Designing a minibinder against a DUF222 domain-containing protein

A tryptophan on one of the target's helices is the landmark of this site. Methionine, threonine and phenylalanine flank it, and a loop carrying acidic side chains lies nearby. The target is a DUF222 domain-containing protein, possibly just one domain of it, and the binder is a 76-residue miniprotein that faces it with a beta sheet.

Target sequence: MNFPLADLRGVVDLLGDTLGPAVGGEAQRVMSHRELVDALAVVERLGRITDAARLALAGEVGRRADSEFGDDAITAQFGCWSAQELVERTTLVSSSTARARLRDAKAITGRVTLTGQTRPAPLEHVRAALAAGRLSADALTTIVDALRPLQGRCSVDELEAAEFELVGAAVGDAEAPACGIHELKVMATTWALFLDPDGAPR

Starting binder: MRDVEIVSVLVRRNRDSPYSTVIAFVRDLDTGRLSYYRFRYNRDTDTVEAVDREDLSDEEKEFFDELADEILEELR

Predicted complex (target, then binder):
């Protein structure tokens, strides 16, 4: 499946012709209470899908900026010192935003080994939920901040178990709806303390 | 509970269901080994049951029954 750049440009044009004028004309003022609440959810879903794309693309920039590529690195080809500079120059976000995107993107970016084999992302459950448009930015930050420091400090299976449960709590399942961000943070902290290498049996 | 200690309990509640998902974190007092187990709390019957368990020995069933009783006390 190819990246749908042409389709994406079409969607941007469509929204620019429809949503932009609606907002500029304050069309939300005539919405019923139900319609307004529904619109909040729909627009949030759109934002989550675009957030997933932002991270995926930043991750690919980071991968192509690796020093192993030398003069073929994307940074060298575009006259940048770093992946962060390339992201900043292209998107015009702050340096802190570009750095955060690249850091979070590493957690959800697959690796390619020396033999050309692909490896799943370090946080594959997070990557899948993000790609499905189901994970809020706050939930992403909460889970990544709790689990990334634990890589190499606990077993892969333990890390995956924590990731699976935290993502399930964040997006909801048949057993329970999505929890709020405060509750998610408590859960993430509990898992991180449980997996602390100083306290875990080996 | 003979040889384990409950370190913490996480609960996911559902306002539209009597069931809550419970994860209990326990420490083996003899080995120091940490483990976690999934349970389900039913607020209509005020009971806790281990989930995702099949083919348990009688000893294993007793262990989870005793752990479930301790979890129930934690939830009160």

All structures here are computed, and each effect comes from comparing predicted interfaces, with nothing measured. Each design is made from and compared with the reference, meaning the best design so far, which at first is the starting binder. Residues numbered above 76 always belong to the target, and all others named here are the binder's.

1. Glutamate in place of Tyr19, histidine in place of Arg33 and phenylalanine in place of Arg38 are together expected to hurt badly. The model finds no reliable bound arrangement. In the reference, Arg38 forms a salt bridge with the target's Glu165, Tyr19 only grazes Glu175, and Arg33 has no steady partner. Losing the bridge and adding negative charge near a glutamate are both plausible causes.

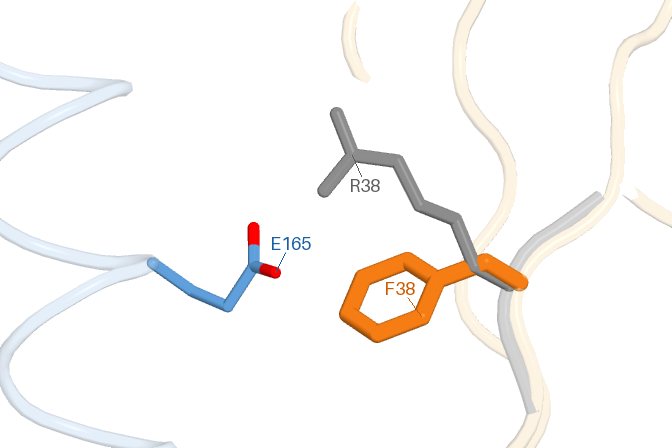
Phenylalanine in place of Arg38, drawn on the reference pose near Glu165, with the old side chain gray, the new one orange and the target blue. These views use one predicted model apiece and draw its polar contacts as dashes; the description keeps to bonds found in a majority of the models.

2. The calculation strongly disfavors serine in place of Asn14, glutamine in place of Arg27 and tyrosine in place of Arg40. No dependable pose emerges. Asn14 normally hydrogen-bonds to the backbone of the target's Glu175 and rests against Ala176 and Pro177, while Arg40 pairs with the Glu175 side chain. Arg27 has no lasting contact, so a weaker hold on this loop is the likelier explanation.

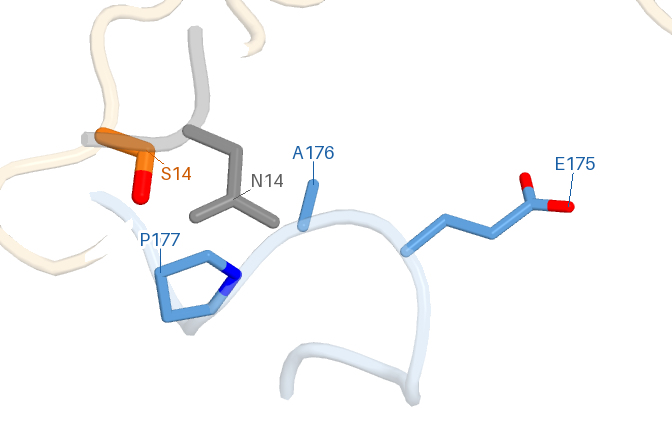
Serine in place of Asn14, beside the target's Glu175, Ala176 and Pro177.

3. Proline in place of Arg12, tryptophan in place of Phe25 and lysine in place of Arg33 are strongly disfavored as a set. The binder cannot be placed with confidence. Arg12 in the reference bridges to the target's Asp173, hydrogen-bonds to the Gly168 and Ala176 backbone, and lies against Ala169, Ala176 and Met187. Proline offers none of that reach and, lacking a backbone NH, generally suits a strand poorly, though its share of the damage is not isolated.

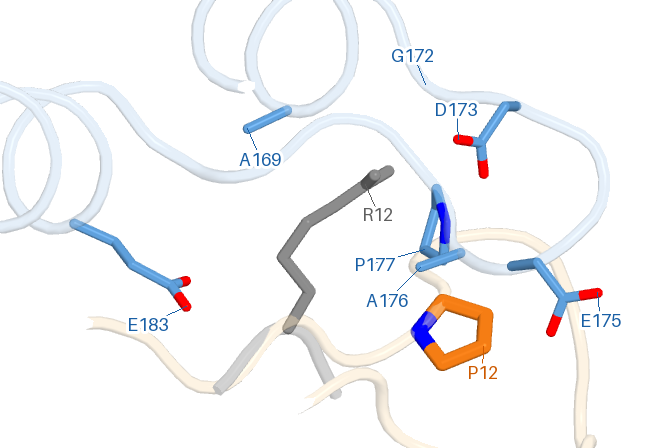
Proline in place of Arg12, drawn on the reference pose with target residues including Ala169, Asp173 and Ala176.

4. With leucine in place of Tyr19, leucine in place of Phe25 and methionine in place of Arg40, the design is expected to suffer greatly. Its position on the target is unresolved. Phe25 covers the target's Thr190, Trp191 and Phe194, a patch that a smaller side chain may fill less well. Methionine also cannot reproduce Arg40's salt bridge to Glu175, and either loss could matter.

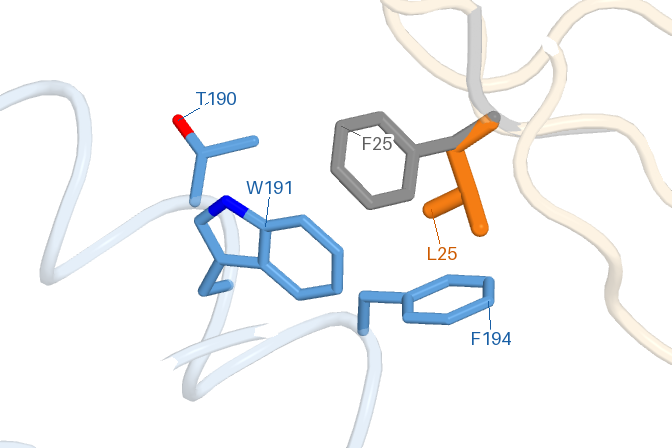
Leucine in place of Phe25, drawn on the reference pose against the target's Thr190, Trp191 and Phe194.

5. Lysine in place of Arg12, on its own, is expected to hurt severely. No trustworthy complex is predicted even though the charge is kept. Arginine's flat guanidinium group can donate hydrogen bonds in several directions, and lysine's compact tip probably cannot serve the target's Asp173 and the neighboring backbone in the same way.

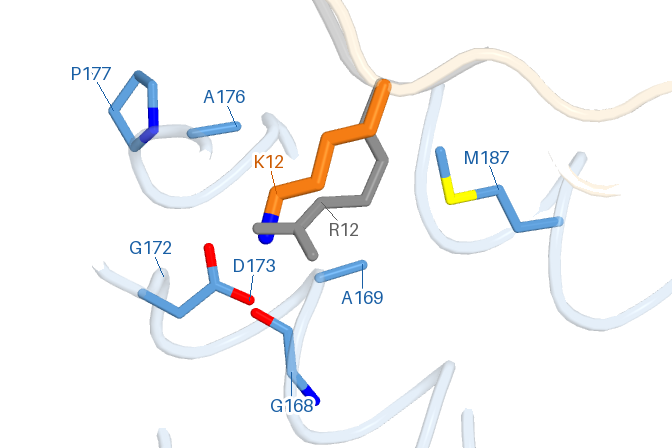
Lysine in place of Arg12, drawn on the reference pose near the target's Gly168, Asp173, Ala176 and Met187.

6. Isoleucine in place of Arg12 is heavily disfavored by the calculation. Once more there is no settled pose. Isoleucine suits a strand and could in principle touch the target's Met187, but it has no polar group for Asp173 or the loop backbone. At this stage the interface seems to depend on those polar links.

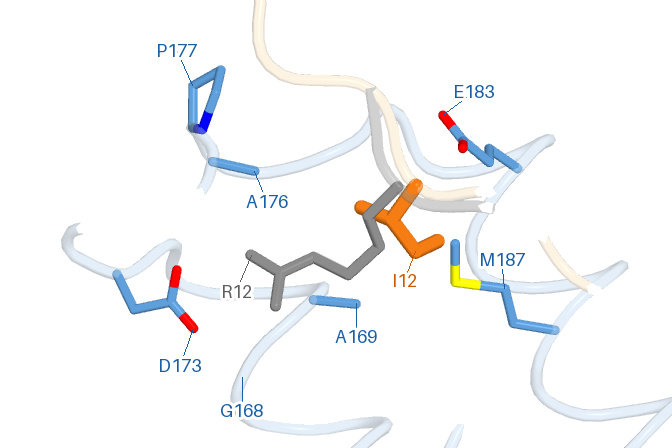
Isoleucine in place of Arg12, drawn on the reference pose near the target's Asp173, Ala176 and Met187.

7. Combining phenylalanine in place of Leu10, asparagine in place of Arg33 and glutamate in place of Leu34 is expected to do great harm. The prediction gives no credible docking. Leu10 nestles against the target's Met187 and Thr190, where a ring might crowd, and Leu34 leans on Phe194, where a carboxylate is a poor substitute. The design cannot distinguish these possibilities.

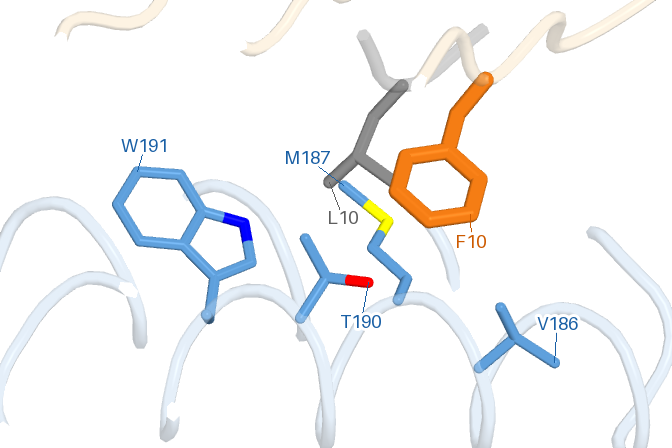
Phenylalanine in place of Leu10, beside the target's Val186, Met187, Thr190 and Trp191.

8. Glutamine in place of Arg12, valine in place of Leu34 and glutamine in place of Arg38 are disfavored by a wide margin. The bound geometry is uncertain. Glutamine can hydrogen-bond but is neutral, so the salt bridges to the target's Asp173 and Glu165 become impossible. Valine also has less reach toward Phe194.

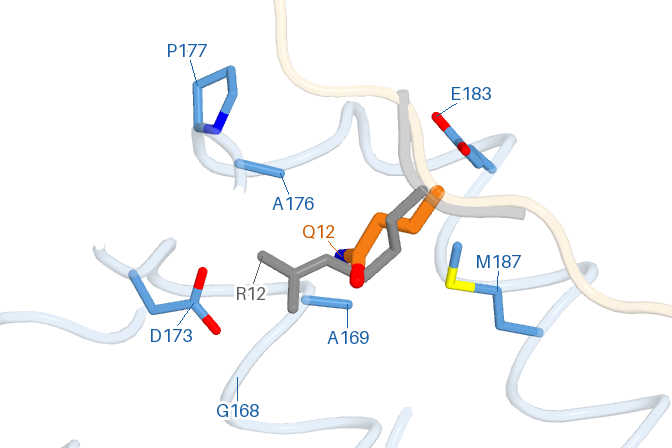
Glutamine in place of Arg12, drawn on the reference pose near the target's Ala169, Asp173 and Ala176.

9. Lysine in place of Arg38 is expected to help. Where arginine pairs only with the target's Glu165, lysine bridges to both Glu165 and Glu175. Its flexible chain appears to set the charge between them, tying the target's helix and loop to the same binder strand. The swap that is so costly at position 12 therefore suits position 38, and this design becomes the reference.

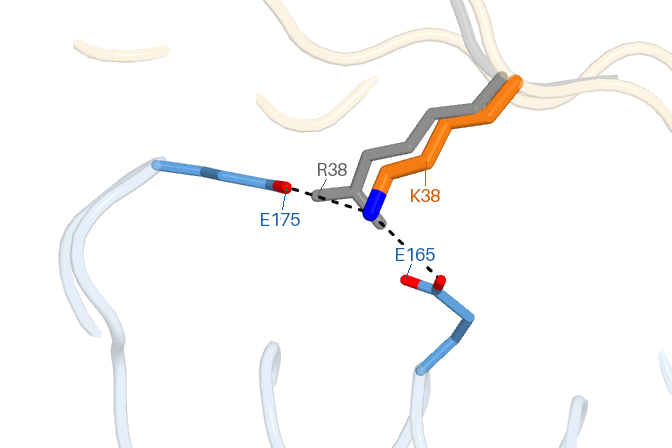
Lysine in place of Arg38, with the target's Glu165 and Glu175.

10. The calculation strongly disfavors leucine in place of Ile23 together with leucine in place of Lys38. It no longer locates the binder reliably. Ile23 sits against the target's Glu165 and Trp191, and leucine changes its shape but not its chemistry. The more drastic change, and the likelier cause, is trading Lys38's charge for a hydrocarbon between glutamates.

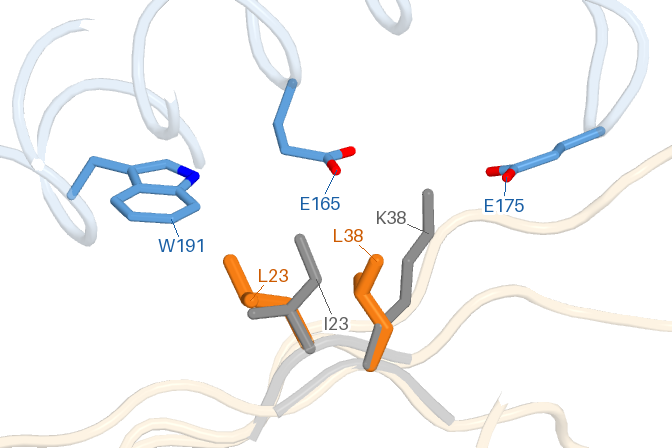
Leucines in place of Ile23 and Lys38, drawn on the reference pose with the target's Glu165, Glu175 and Trp191.

11. Lysine in place of Leu34 and arginine in place of Glu49 are favored by the calculation. Lys34 keeps leucine's contact with the target's Phe194 and adds hydrogen bonds to the backbone of Phe194 and Leu195. These lie at the end of a helix, where free carbonyls generally welcome a positive group. Tyr36, meanwhile, loses touch with Phe194. Position 49 has no steady contact before or after, but its charge reversal could still contribute. Both replacements are carried forward.

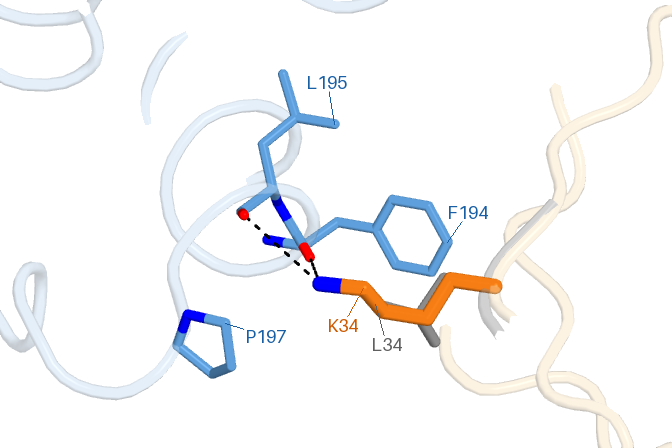
Lysine in place of Leu34, beside the target's Phe194, Leu195 and Pro197.

12. Tyrosine in place of Ser8, proline in place of Arg15 and glutamine in place of Ile23 are together expected to help. Serine hardly reaches the target's Thr190, whereas tyrosine spreads across Thr190, Leu193 and Phe194. Pro15 meets Pro177, where arginine had no stable contact. Gln23 gives up isoleucine's packing on Glu165 and Trp191, only brushing Glu165 and Met187. Tyr36 and Lys38 now pack against Glu165, while the Arg12–Gly168 and Thr21–Glu175 hydrogen bonds and the Tyr36–Ala161 contact disappear. The added nonpolar coverage plausibly outweighs these losses, and all three replacements enter the reference.

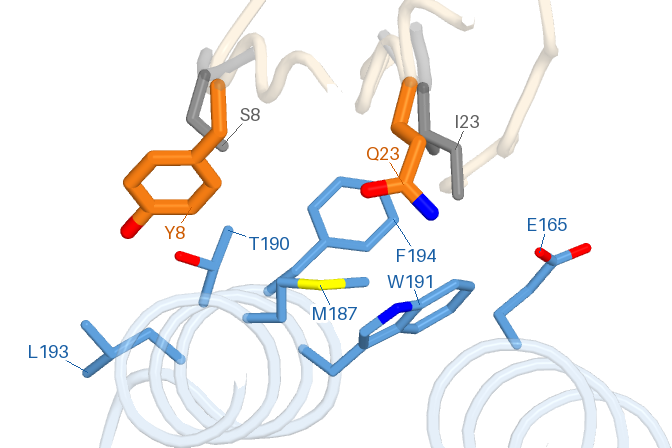
Tyrosine in place of Ser8 and glutamine in place of Ile23, with target residues including Glu165, Thr190, Trp191 and Phe194.

13. Glutamate in place of Asp69 is expected to make essentially no difference. This position lies on the binder's helix, keeps its charge and has no steady target contact in either form. The reference is unchanged.

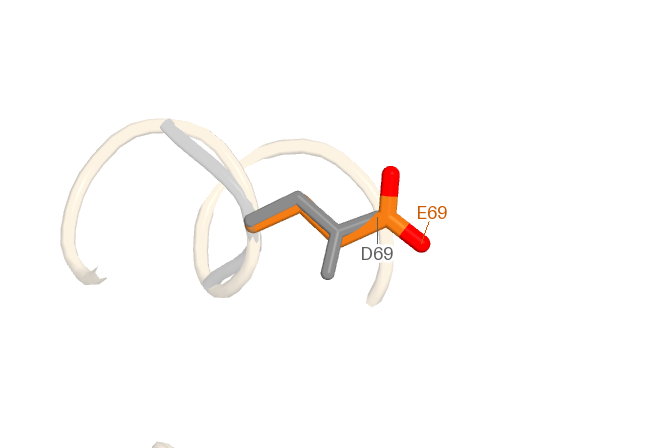
Glutamate in place of Asp69, with no target residue close enough to draw.

14. Valine in place of Arg12, isoleucine in place of Asn14 and tryptophan in place of Phe25 leave the calculation about even. Val12 trades arginine's polar links to the loop for packing on the target's Glu183 and Met187. Ile14 touches only Ala176, and Trp25 covers the same patch as phenylalanine. Val7, Leu10 and Gln23 gain contacts with Phe194, Val186 and Met187, respectively, while a few others lapse. Arg12 is thus replaceable in this setting, perhaps because more packing on the helix compensates. The replacements are not kept.

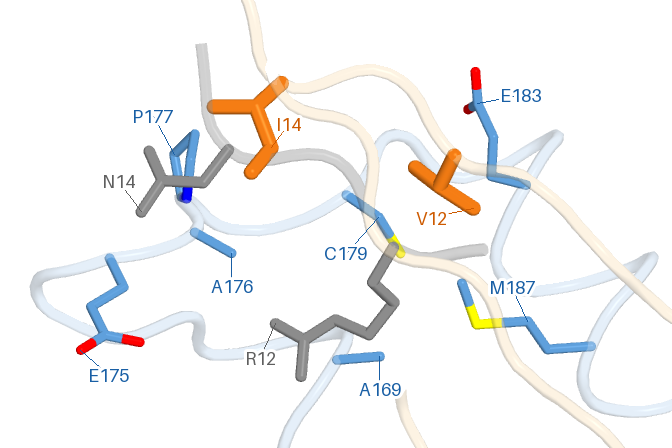
Valine in place of Arg12 and isoleucine in place of Asn14, near the target's Ala176, Glu183 and Met187.

15. Valine in place of Arg12, arginine in place of Asn14 and valine in place of Phe25 are expected to hurt badly. No convincing pose remains. Val12 is shared with the previous design, so the difference points to positions 14 and 25. A small valine probably leaves the target's Trp191 and Phe194 poorly covered, and arginine may not fit asparagine's spot on the loop.

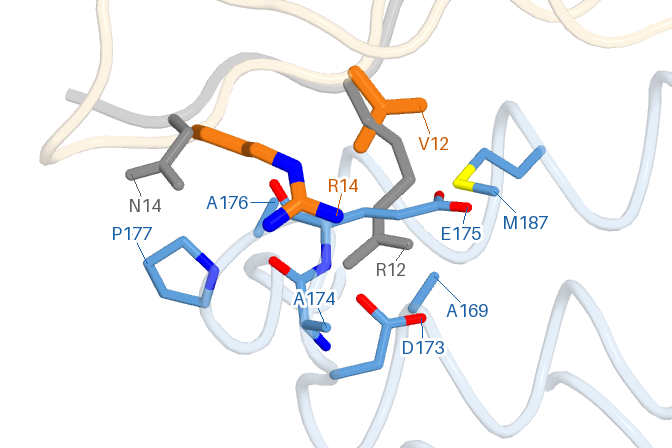
Valine in place of Arg12 and arginine in place of Asn14, drawn on the reference pose near the target's Asp173, Glu175 and Ala176.

16. The calculation strongly disfavors glutamine in place of Tyr8, glutamate in place of Arg12 and arginine in place of Lys38. The binder shifts on the target. Gln8 retains only Thr190, Arg38 bridges only to Glu165, and Glu12 leaves the loop to lie against Glu183. Asn14 loses its hold on the loop too, and new contacts from Val7, Leu10 and Gln23 do not make up for it. Repulsion between Glu12 and the target's Asp173 and Glu175 may contribute to the move.

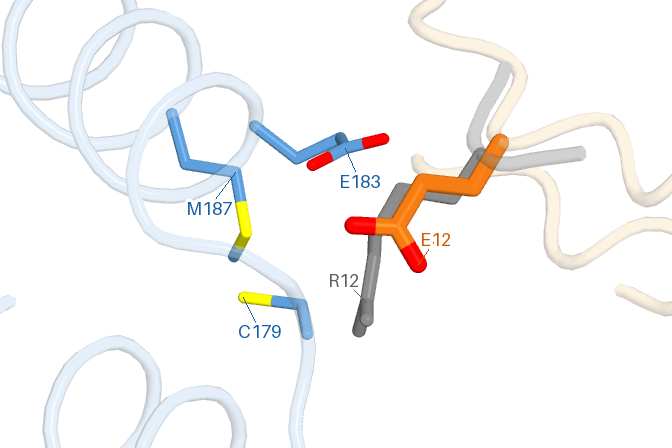
Glutamate in place of Arg12, with the earlier binder laid onto the new pose, near the target's Cys179, Glu183 and Met187.

17. Glutamate in place of Lys34, glycine in place of Tyr36 and isoleucine in place of Lys38 are expected to be very damaging. The model cannot dock this design with confidence. Glutamate cannot donate lysine's hydrogen bonds to the target's helix end, glycine has no ring to lay on Glu165 and Trp191, and isoleucine cannot form salt bridges. One strand loses its contacts all at once, so the blame cannot be divided.

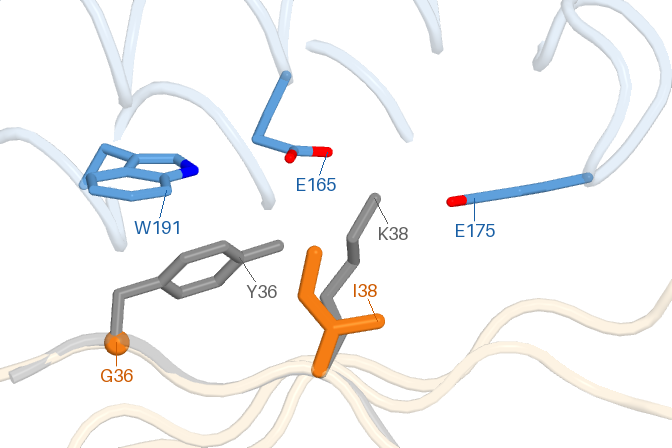
Isoleucine in place of Lys38 and glycine in place of Tyr36, drawn on the reference pose with the target's Glu165, Glu175 and Trp191.

The best design overall is design 12, which carries Tyr8, Pro15, Gln23, Lys34, Lys38 and Arg49. The calculation favors it far above the starting binder and is confident in its interface.

Final binder: MRDVEIVYVLVRRNPDSPYSTVQAFVRDLDTGRKSYYKFRYNRDTDTVRAVDREDLSDEEKEFFDELADEILEELR

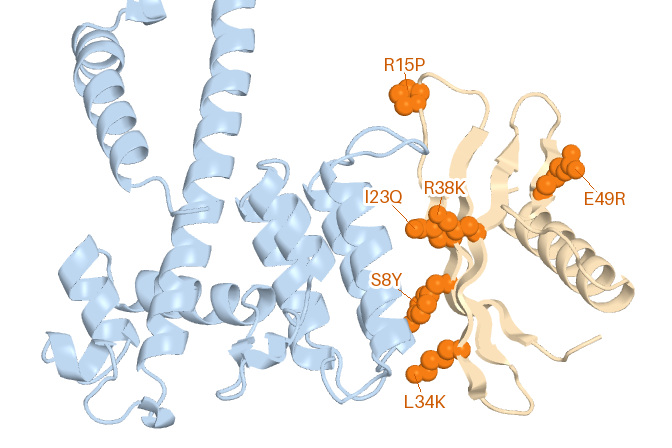
The final complex, with the target pale blue, the binder pale orange and the side chains that differ from the start as orange spheres.

For this target, the predictions favor a sheet that covers the nonpolar helix face and brings positive charge to the acidic residues beside it. On the helix, that means leucine at binder position 10 against Met187 and Thr190, and aromatic rings at 8, 25 and 36 over the surface around Trp191 and Phe194. Lysine at 34 suits the backbone at the helix end.

On the acidic side, they favor lysine at 38 between the target's Glu165 and Glu175, the only gain traced to a single replacement. Arginine at 12 engages Asp173, Glu175 and the loop backbone, with Asn14 and Pro15 lying along the same loop. A more hydrophobic combination at 12 and 14, with tryptophan at 25, only matches this arrangement.

The predictions argue against replacing Arg12 on its own with lysine or isoleucine. They also disfavor designs with a neutral residue at 38, a glutamate at 12 or 34, or a smaller, nonaromatic side chain at 25, although those warnings all come from combined replacements.